# Mutating a minibinder against a DUF1476 protein

The surface this binder covered was mostly helical: a patch of alanine, valine and phenylalanine side chains, bordered by charged residues and a short loop. It belonged to a DUF1476 domain-containing protein from Rhizobiaceae.

Target sequence: MTALKKRAQALENQFARQAEIQFKARVRGSKMVGRWAAYTMGLDDVEAYARTVAVKQVVEPHRLLEQLRQDFSSAGVAVSDADIDSRIHQFIEQATDEIFAGQ

Starting minibinder, 93 residues: DDDEEEYIREAIPQLVRILKVALRKNKDDPEMAEKLEDLEEMLKRVRKNSSRPSSKEWREIIEKFYEELIDIFDEADDDEDEEEEEFEEEDDD

A model of the two together, with the target as the first chain:
């Protein structure tokens, strides 16, 4: 009667929850990256910068490290590519774990 | 670049999926639901009319959608970093 409909709806709900969780984790993690970078550069509006990092991460994740390197260089702050890369992975993984734990 | 265009094009299904969850979670907030419905309608038009957009056009459209979603989730979020769980009318002048 409705068994097939219930199963299909359960699968759709699962896919949708997964997509939302992944998006929240990317945003949360990249904002952590952005706050770290903003504090390191001494920026006044930490949250505004963190938002730009989150946008960059979700739109062009493969270019986030390059953007951070450029921003650090423009601010006259020396941060190695290895440190930038490590922070990106650390915070996004941490945010993913936090979101999944809360779900 | 063709790789970037494909990456951006793959983002559309994810945006559709995220919007559907956000609409369901915010159905009791009329203002938020209206914003999300507007985004959903705009996204449907983009999918329907975009037979061959340039990768630059796709990137700008996707970026705008992600920016709106990030802001919407910040407005509806339950957690911290909003650091203003109180009235600012303080200062009693």
């Amino acid at each position: 009667m409705t068994a097939l409909k219930k199963r299909a709806q359960a699968l759709e709900n699962q896919f949708a929850r997964q997509a939302e969780i992944q998006f929240k984790a990317r945003v949360r993690g990249s904002k952590m990256v952005g706050r770290w970078a903003a504090y390191t550069m001494g920026l006044d509006d930490v949250e505004a910068y963190a938002r730009t990092v989150a946008v960059k991460q979700v739109v062009e994740p493969h270019r986030l490290l390059e953007q951070l390197r450029q921003d650090f260089s423009s601010a006259g702050v020396a941060v190695s590519d290895a440190d930038i890369d490590s922070r990106i992975h650390q915070f996004i993984e941490q945010a993913t774990d936090e979101i999944f734990a809360g779900q | 670049d063709d790789d970037e265009e494909e990456y951006i094009r793959e983002a559309i299904p994810q945006l559709v999926r995220i919007l559907k969850v956000a609409l369901r979670k915010n159905k009791d907030d009329p203002e938020m639901a209206e914003k999300l419905e507007d985004l959903e309608e705009m996204l449907k038009r983009v999918r329907k009319n975009s037979s061959r957009p340039s990768s630059k056009e796709w990137r700008e459209i996707i970026e705008k959608f992600y920016e709106e979603l990030i802001d919407i989730f910040d407005e509806a979020d339950d957690d911290e970093d909003e650091e203003e769980e109180e009235f600012e009318e303080e200062d009693d002048d």

The binder met this surface with helices 1 and 3. Every structure and effect on binding here was computed, not measured. Each trial mutated the best design so far, called the working design. Residues are the binder's unless marked as the target's.

1. L15F changed a helix 1 leucine with no steady contact, and Y66V shrank a helix 3 tyrosine lying against target F23, V58 and V59. The pair was predicted to benefit binding relative to the start, and was kept. F15 reached target V58, V66 touched target V55, V58 and V59, and Y7 gained a hydrogen bond to target R26. Moving the aromatic bulk may have suited the valine patch.

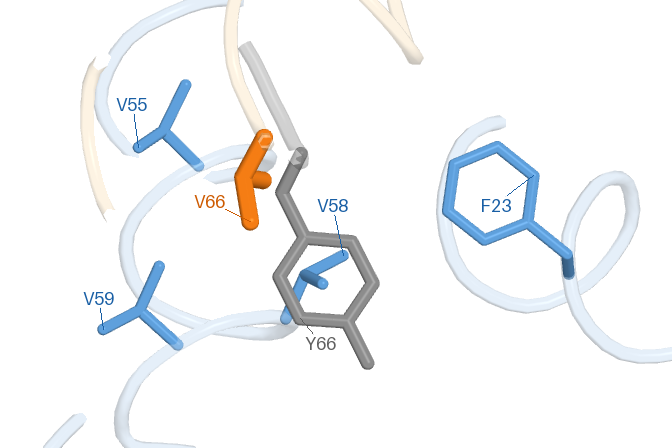
Y66V near target F23, V55, V58 and V59, with the old side chain gray, the new one orange and target residues blue. Each close-up shows one of several predicted models, with close polar atoms joined by dashes; some don't hold up in repeat predictions, and the text doesn't count them.

2. P13H in helix 1 and D38S in helix 2 replaced residues with no lasting hold on the target. Predicted binding improved, and both joined the working design. Neither new residue made a steady contact. Removing a proline may have helped the helix, but the contacts gave no explanation.

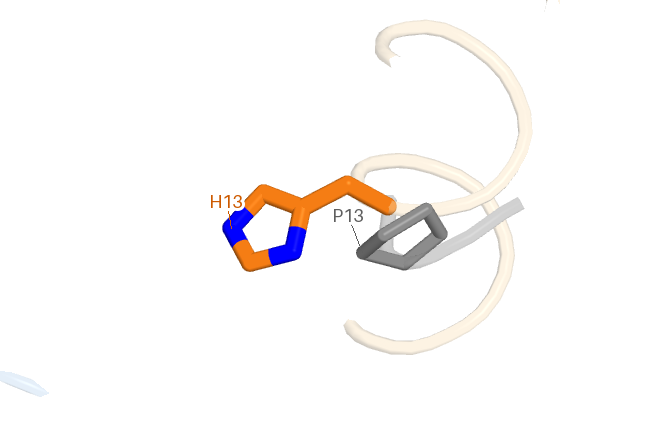
P13H, with no target residue close enough to draw.

3. I18R, F73L and D77I came together. I18 had touched target A19 and F23, F73 had covered target E20, F23 and K24, and D77 had formed a salt bridge with that lysine. Predicted affinity sank far below the working design's. The binder could not be placed reliably, so the new contacts were unknown. Putting a charge into a nonpolar contact was one plausible cause.

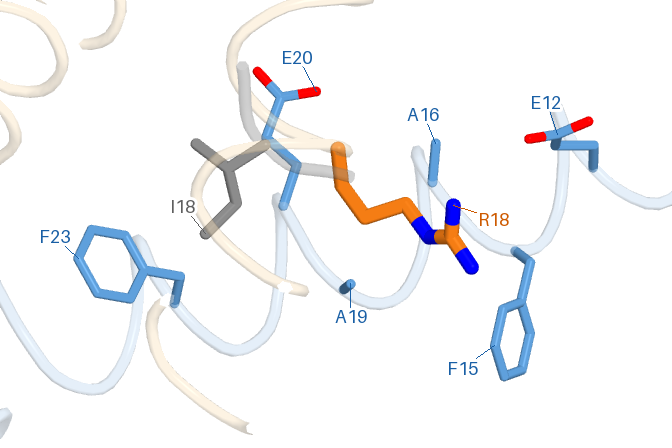
I18R near target E12, F15, A16, A19, E20 and F23.

4. Q14F and A22F added rings to helix 1, where Q14 had grazed target A19 and A22 had no steady partner. With both applied, computed binding went down. F14 settled against target A19 and F23, but Y7 lost its hydrogen bonds to target R26 and the target V58 backbone. The added packing perhaps cost more than it supplied.

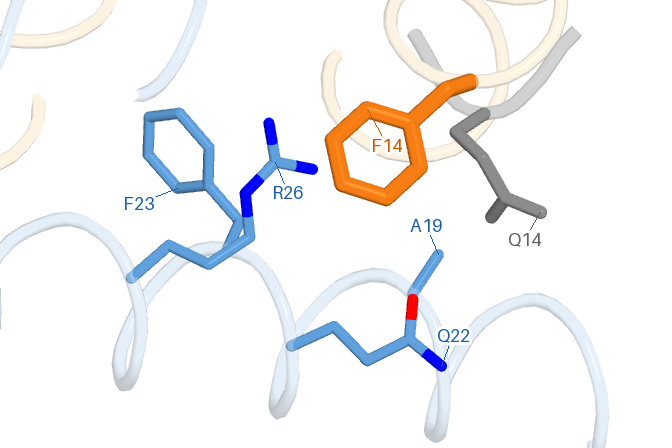
Q14F near target A19, Q22, F23 and R26.

5. R17K and D77W altered two salt-bridging residues. R17 on helix 1 had paired with target E12 and rested on target F15 and A16, while D77 on helix 3 had paired with target K24. The variant was expected to bind far more weakly than the working design. W77 contacted target K24 and V27, but K17 kept only target A16. Losing both bridges probably outweighed the new packing.

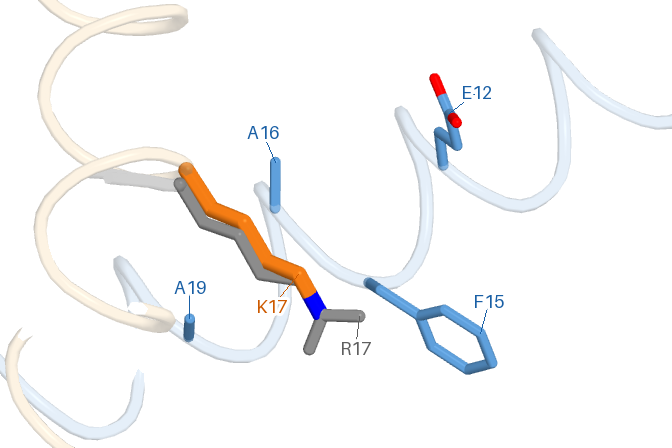
R17K near target E12, F15, A16 and A19.

6. Y7R replaced the helix 1 tyrosine that bonded to target R26 and V58 and leaned on target P61, while R17V replaced the partner of target E12. With these included, the binder was predicted to underperform the working design. R7 touched only target H62. V17 and H13 both met target F15, but that apparently could not repay the missing polar bonds.

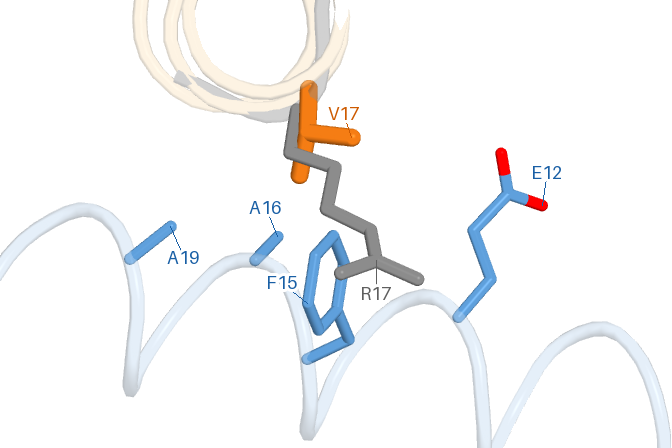
R17V near target E12, F15, A16 and A19.

7. I18V trimmed the side chain against target A19 and F23, and D74N neutralized the helix 3 partner of target K31. Together they were predicted to be very detrimental to binding. V18 kept both neighbors, but N74 only brushed target K31, and Y7 lost its bond to target R26. The missing salt bridge or thinner packing could have been responsible.

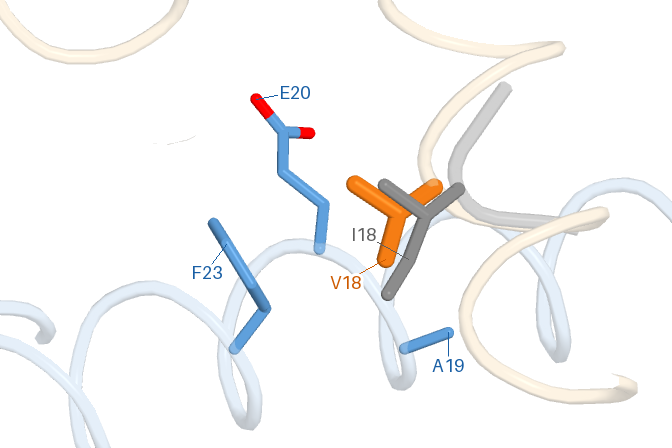
I18V near target A19, E20 and F23.

8. N26T changed a helix 1 residue outside the interface, alongside I62L and I70V on helix 3. I62 had touched target V59, and I70 had nestled among target F23, V27, A54 and V55. Modelled binding suffered badly. L62 kept its contact, whereas V70 reached only target V27, suggesting that valine was too small for that space.

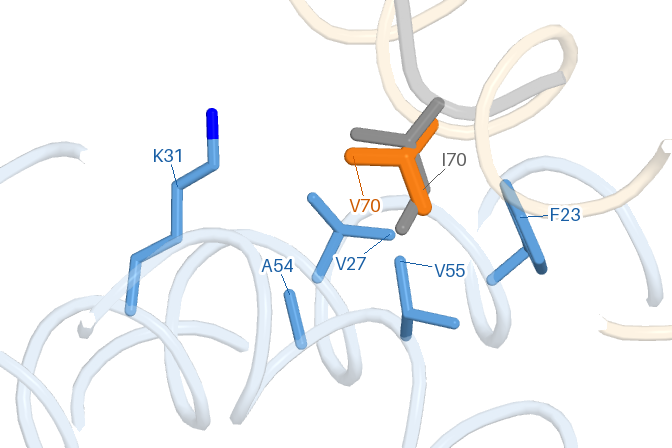
I70V near target F23, V27, K31, A54 and V55.

9. K20G, R59Y and E67F removed three charges. K20 had no steady contact, while R59 and E67 on helix 3 had paired with target E60 and R51, respectively. Computed affinity fell far below the working design's. The rings packed against those partners without salt bridges, and Y7 lost both hydrogen bonds. Glycine may also have loosened helix 1.

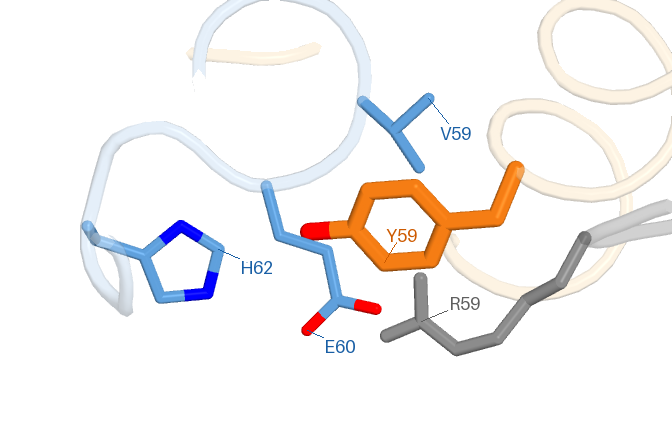
R59Y near target V59, E60 and H62.

10. Y7R replaced the tyrosine at target R26, V58 and P61, joined by E41A in helix 2 and R52G in a loop, both outside the interface. With these applied, predicted binding dropped. R7 merely skimmed target H62, and E67 lost its bridge to target R51. Arginine was probably a poor substitute beside the positive target R26.

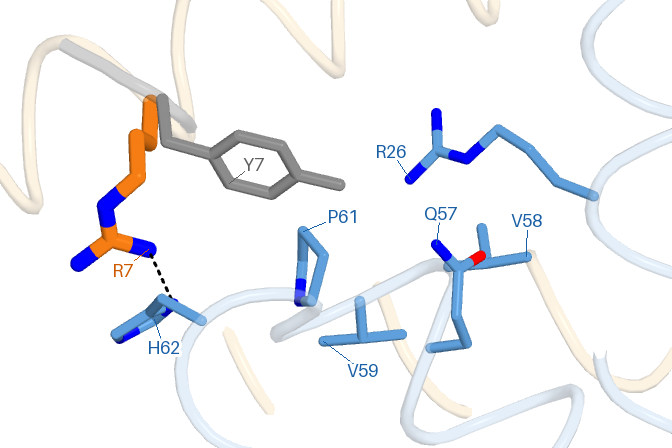
Y7R near target R26, V58, P61 and H62.

11. V21I and K25Y changed helix 1, where V21 had touched target A16 and K25 had paired with target E20. Much weaker binding than the working design's was predicted. I21 still touched only target A16, while Y25 hydrogen-bonded to the target N13 backbone. That was seemingly a poor trade for a salt bridge, and the bonds from Y7 to target R26 and E67 to target R51 also vanished.

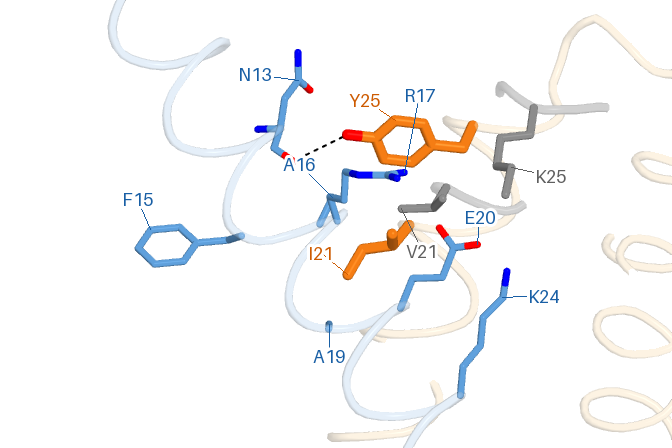
V21I and K25Y near target N13, A16, E20 and K24.

12. A11S, V21I and E67A came next. A11 on helix 1 had no steady contact, V21 had touched target A16, and E67 had packed against target V55 and bridged to target R51. With all three, the binder was predicted to outbind the working design, and took its place. I21 now spanned target A16, R17 and E20, while S11 stayed uninvolved and A67 hardly reached the old partners. Broader packing may have helped, though isoleucine had not achieved it alongside K25Y.

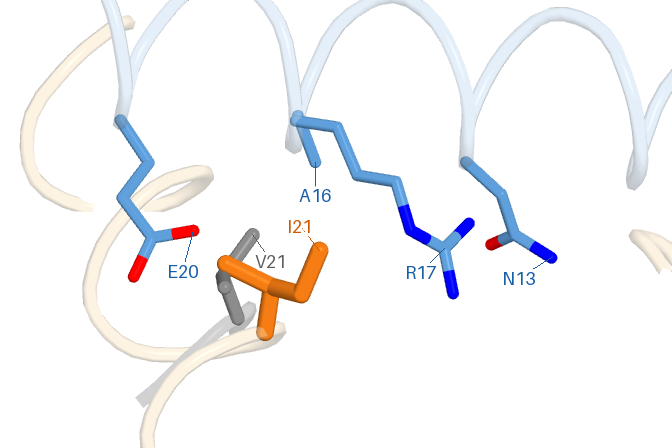
V21I near target N13, A16, R17 and E20.

13. M42K in helix 2 and R52G in a loop changed residues that had no regular target contact. The pair was predicted to harm binding severely. Neither new residue engaged the target, yet R17 let go of target E12 and F15, and Y7 lost its bond to target V58. An indirect effect on the binder's fold was possible.

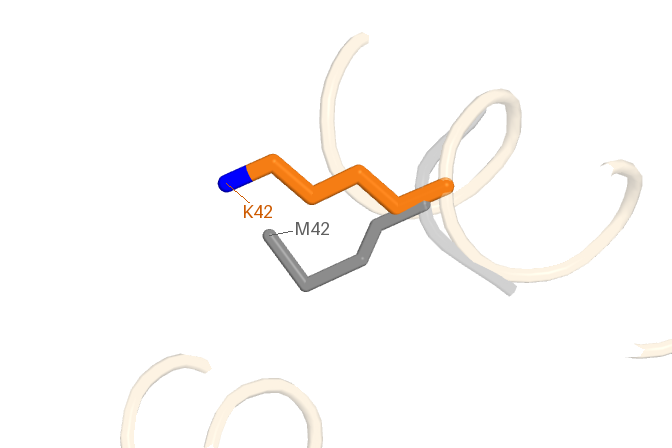
M42K, with no target residue close enough to draw.

14. F15M, E63V and E90A were combined. The binder's F15 had lain against target F23 and V58, E63 against target V55 and V59, and the loop residue E90 had no steady partner. Predicted binding suffered greatly. M15 scarcely reached target V58, V63 kept only target V55, and Y7 lost its bond to target R26. Poorer coverage of the nonpolar patch was the likely cause.

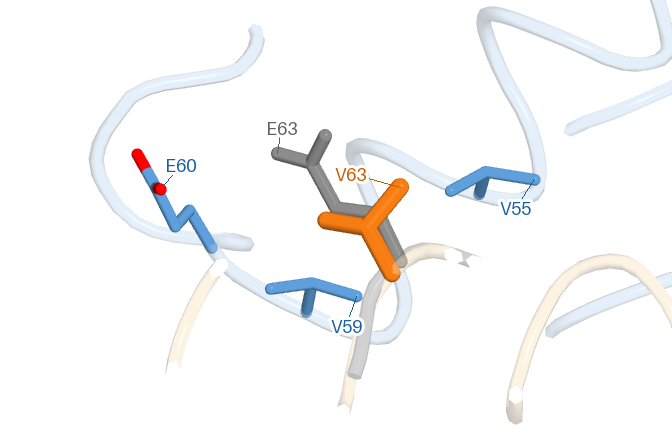
E63V near target V55, V59 and E60.

15. D77E lengthened the partner of target K24, and E80L changed a loop residue without steady contacts. Predicted affinity stayed about level, and the working design was retained. E77 bridged to target R28 instead, while I70 slipped off target F23. One salt bridge apparently stood in for another.

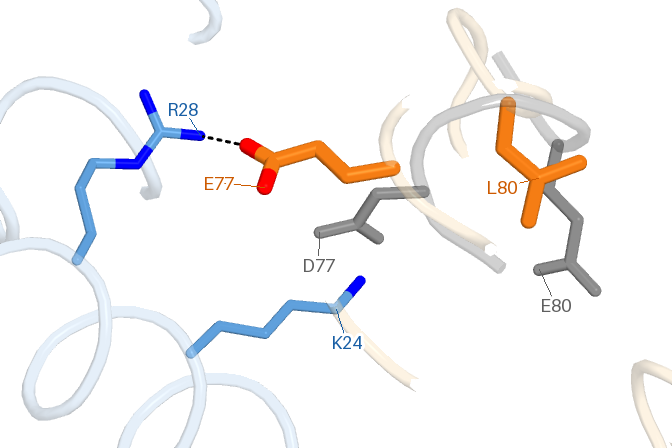
D77E and E80L near target K24 and R28.

16. Y7R and R17V were applied to the updated working design, where Y7 still held target R26, V58 and P61, and R17 held target E12, F15 and A16. Computed binding went down sharply. The binder shifted, with R7 on target H62 and V17 only grazing target A16 and A19. F15 and I70 both left target F23, suggesting that the replaced residues had helped position the binder.

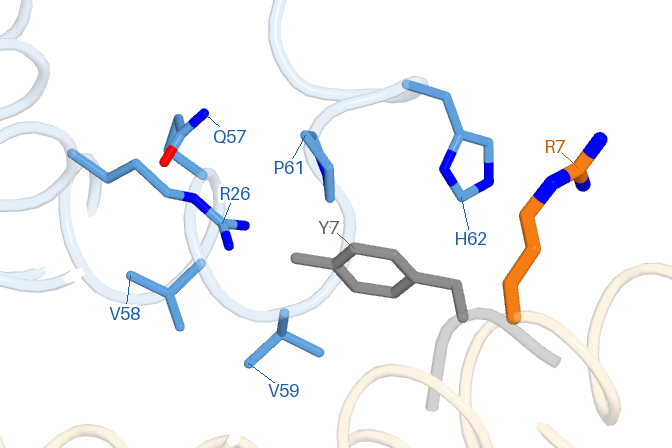
Y7R near target R26, V58, P61 and H62.

17. Y7R, I62L and E80L changed that same tyrosine, an isoleucine just reaching target V59, and a loop residue with no steady partner. The variant was expected to bind more weakly than the working design. L62 packed against target V59 and L80 brushed target K24, but R7 held nothing steadily, and I70 left target F23. Losing the tyrosine again seemed the likeliest cause.

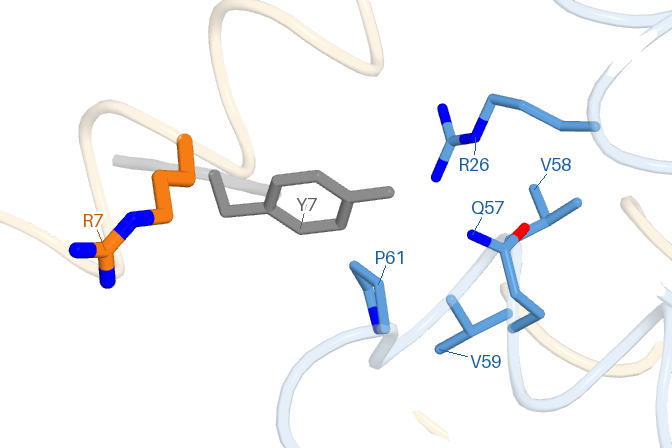
Y7R near target R26, Q57, V58, V59 and P61.

The best design came from trial 12 and carried A11S, P13H, L15F, V21I, D38S, Y66V and E67A. It was predicted to bind far better than the start, with a confidently modelled interface.

Final sequence: DDDEEEYIRESIHQFVRILKIALRKNKDDPEMAEKLESLEEMLKRVRKNSSRPSSKEWREIIEKFVAELIDIFDEADDDEDEEEEEFEEEDDD

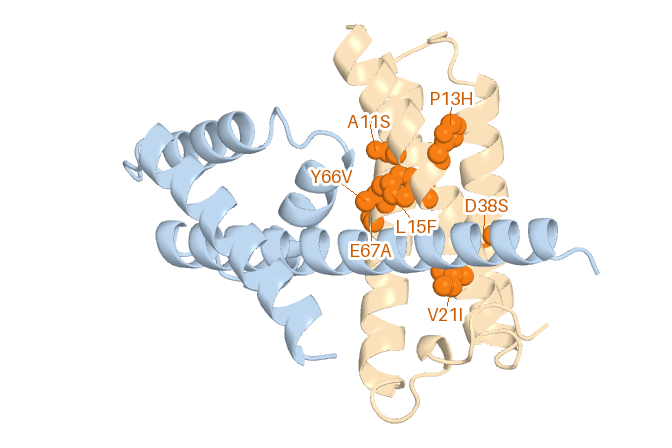
The final complex, with the target pale blue, the binder pale orange and side chains that differ from the start as orange spheres.

The predictions favored a well-filled nonpolar center: F15, I18, I70 and F73 around target F23, I21 over target A16, and a compact V66 against target V55, V58 and V59. Around it they favored a tyrosine at position 7, bonded to target R26 and the target V58 backbone, and complementary charges. Positive R17, K25 and R59 faced target E12, E20 and E60, while acidic D71, D74 and D77 faced target R51, K31 and K24. Position 77 tolerated glutamate, and the charge at 67 was dispensable.

Because mutations came in groups, these individual roles remained inferences. The predictions disfavored variants that put arginine at 7 or 18, shortened I18 or I70, traded salt bridges for aromatic bulk, or introduced glycine, even outside the interface.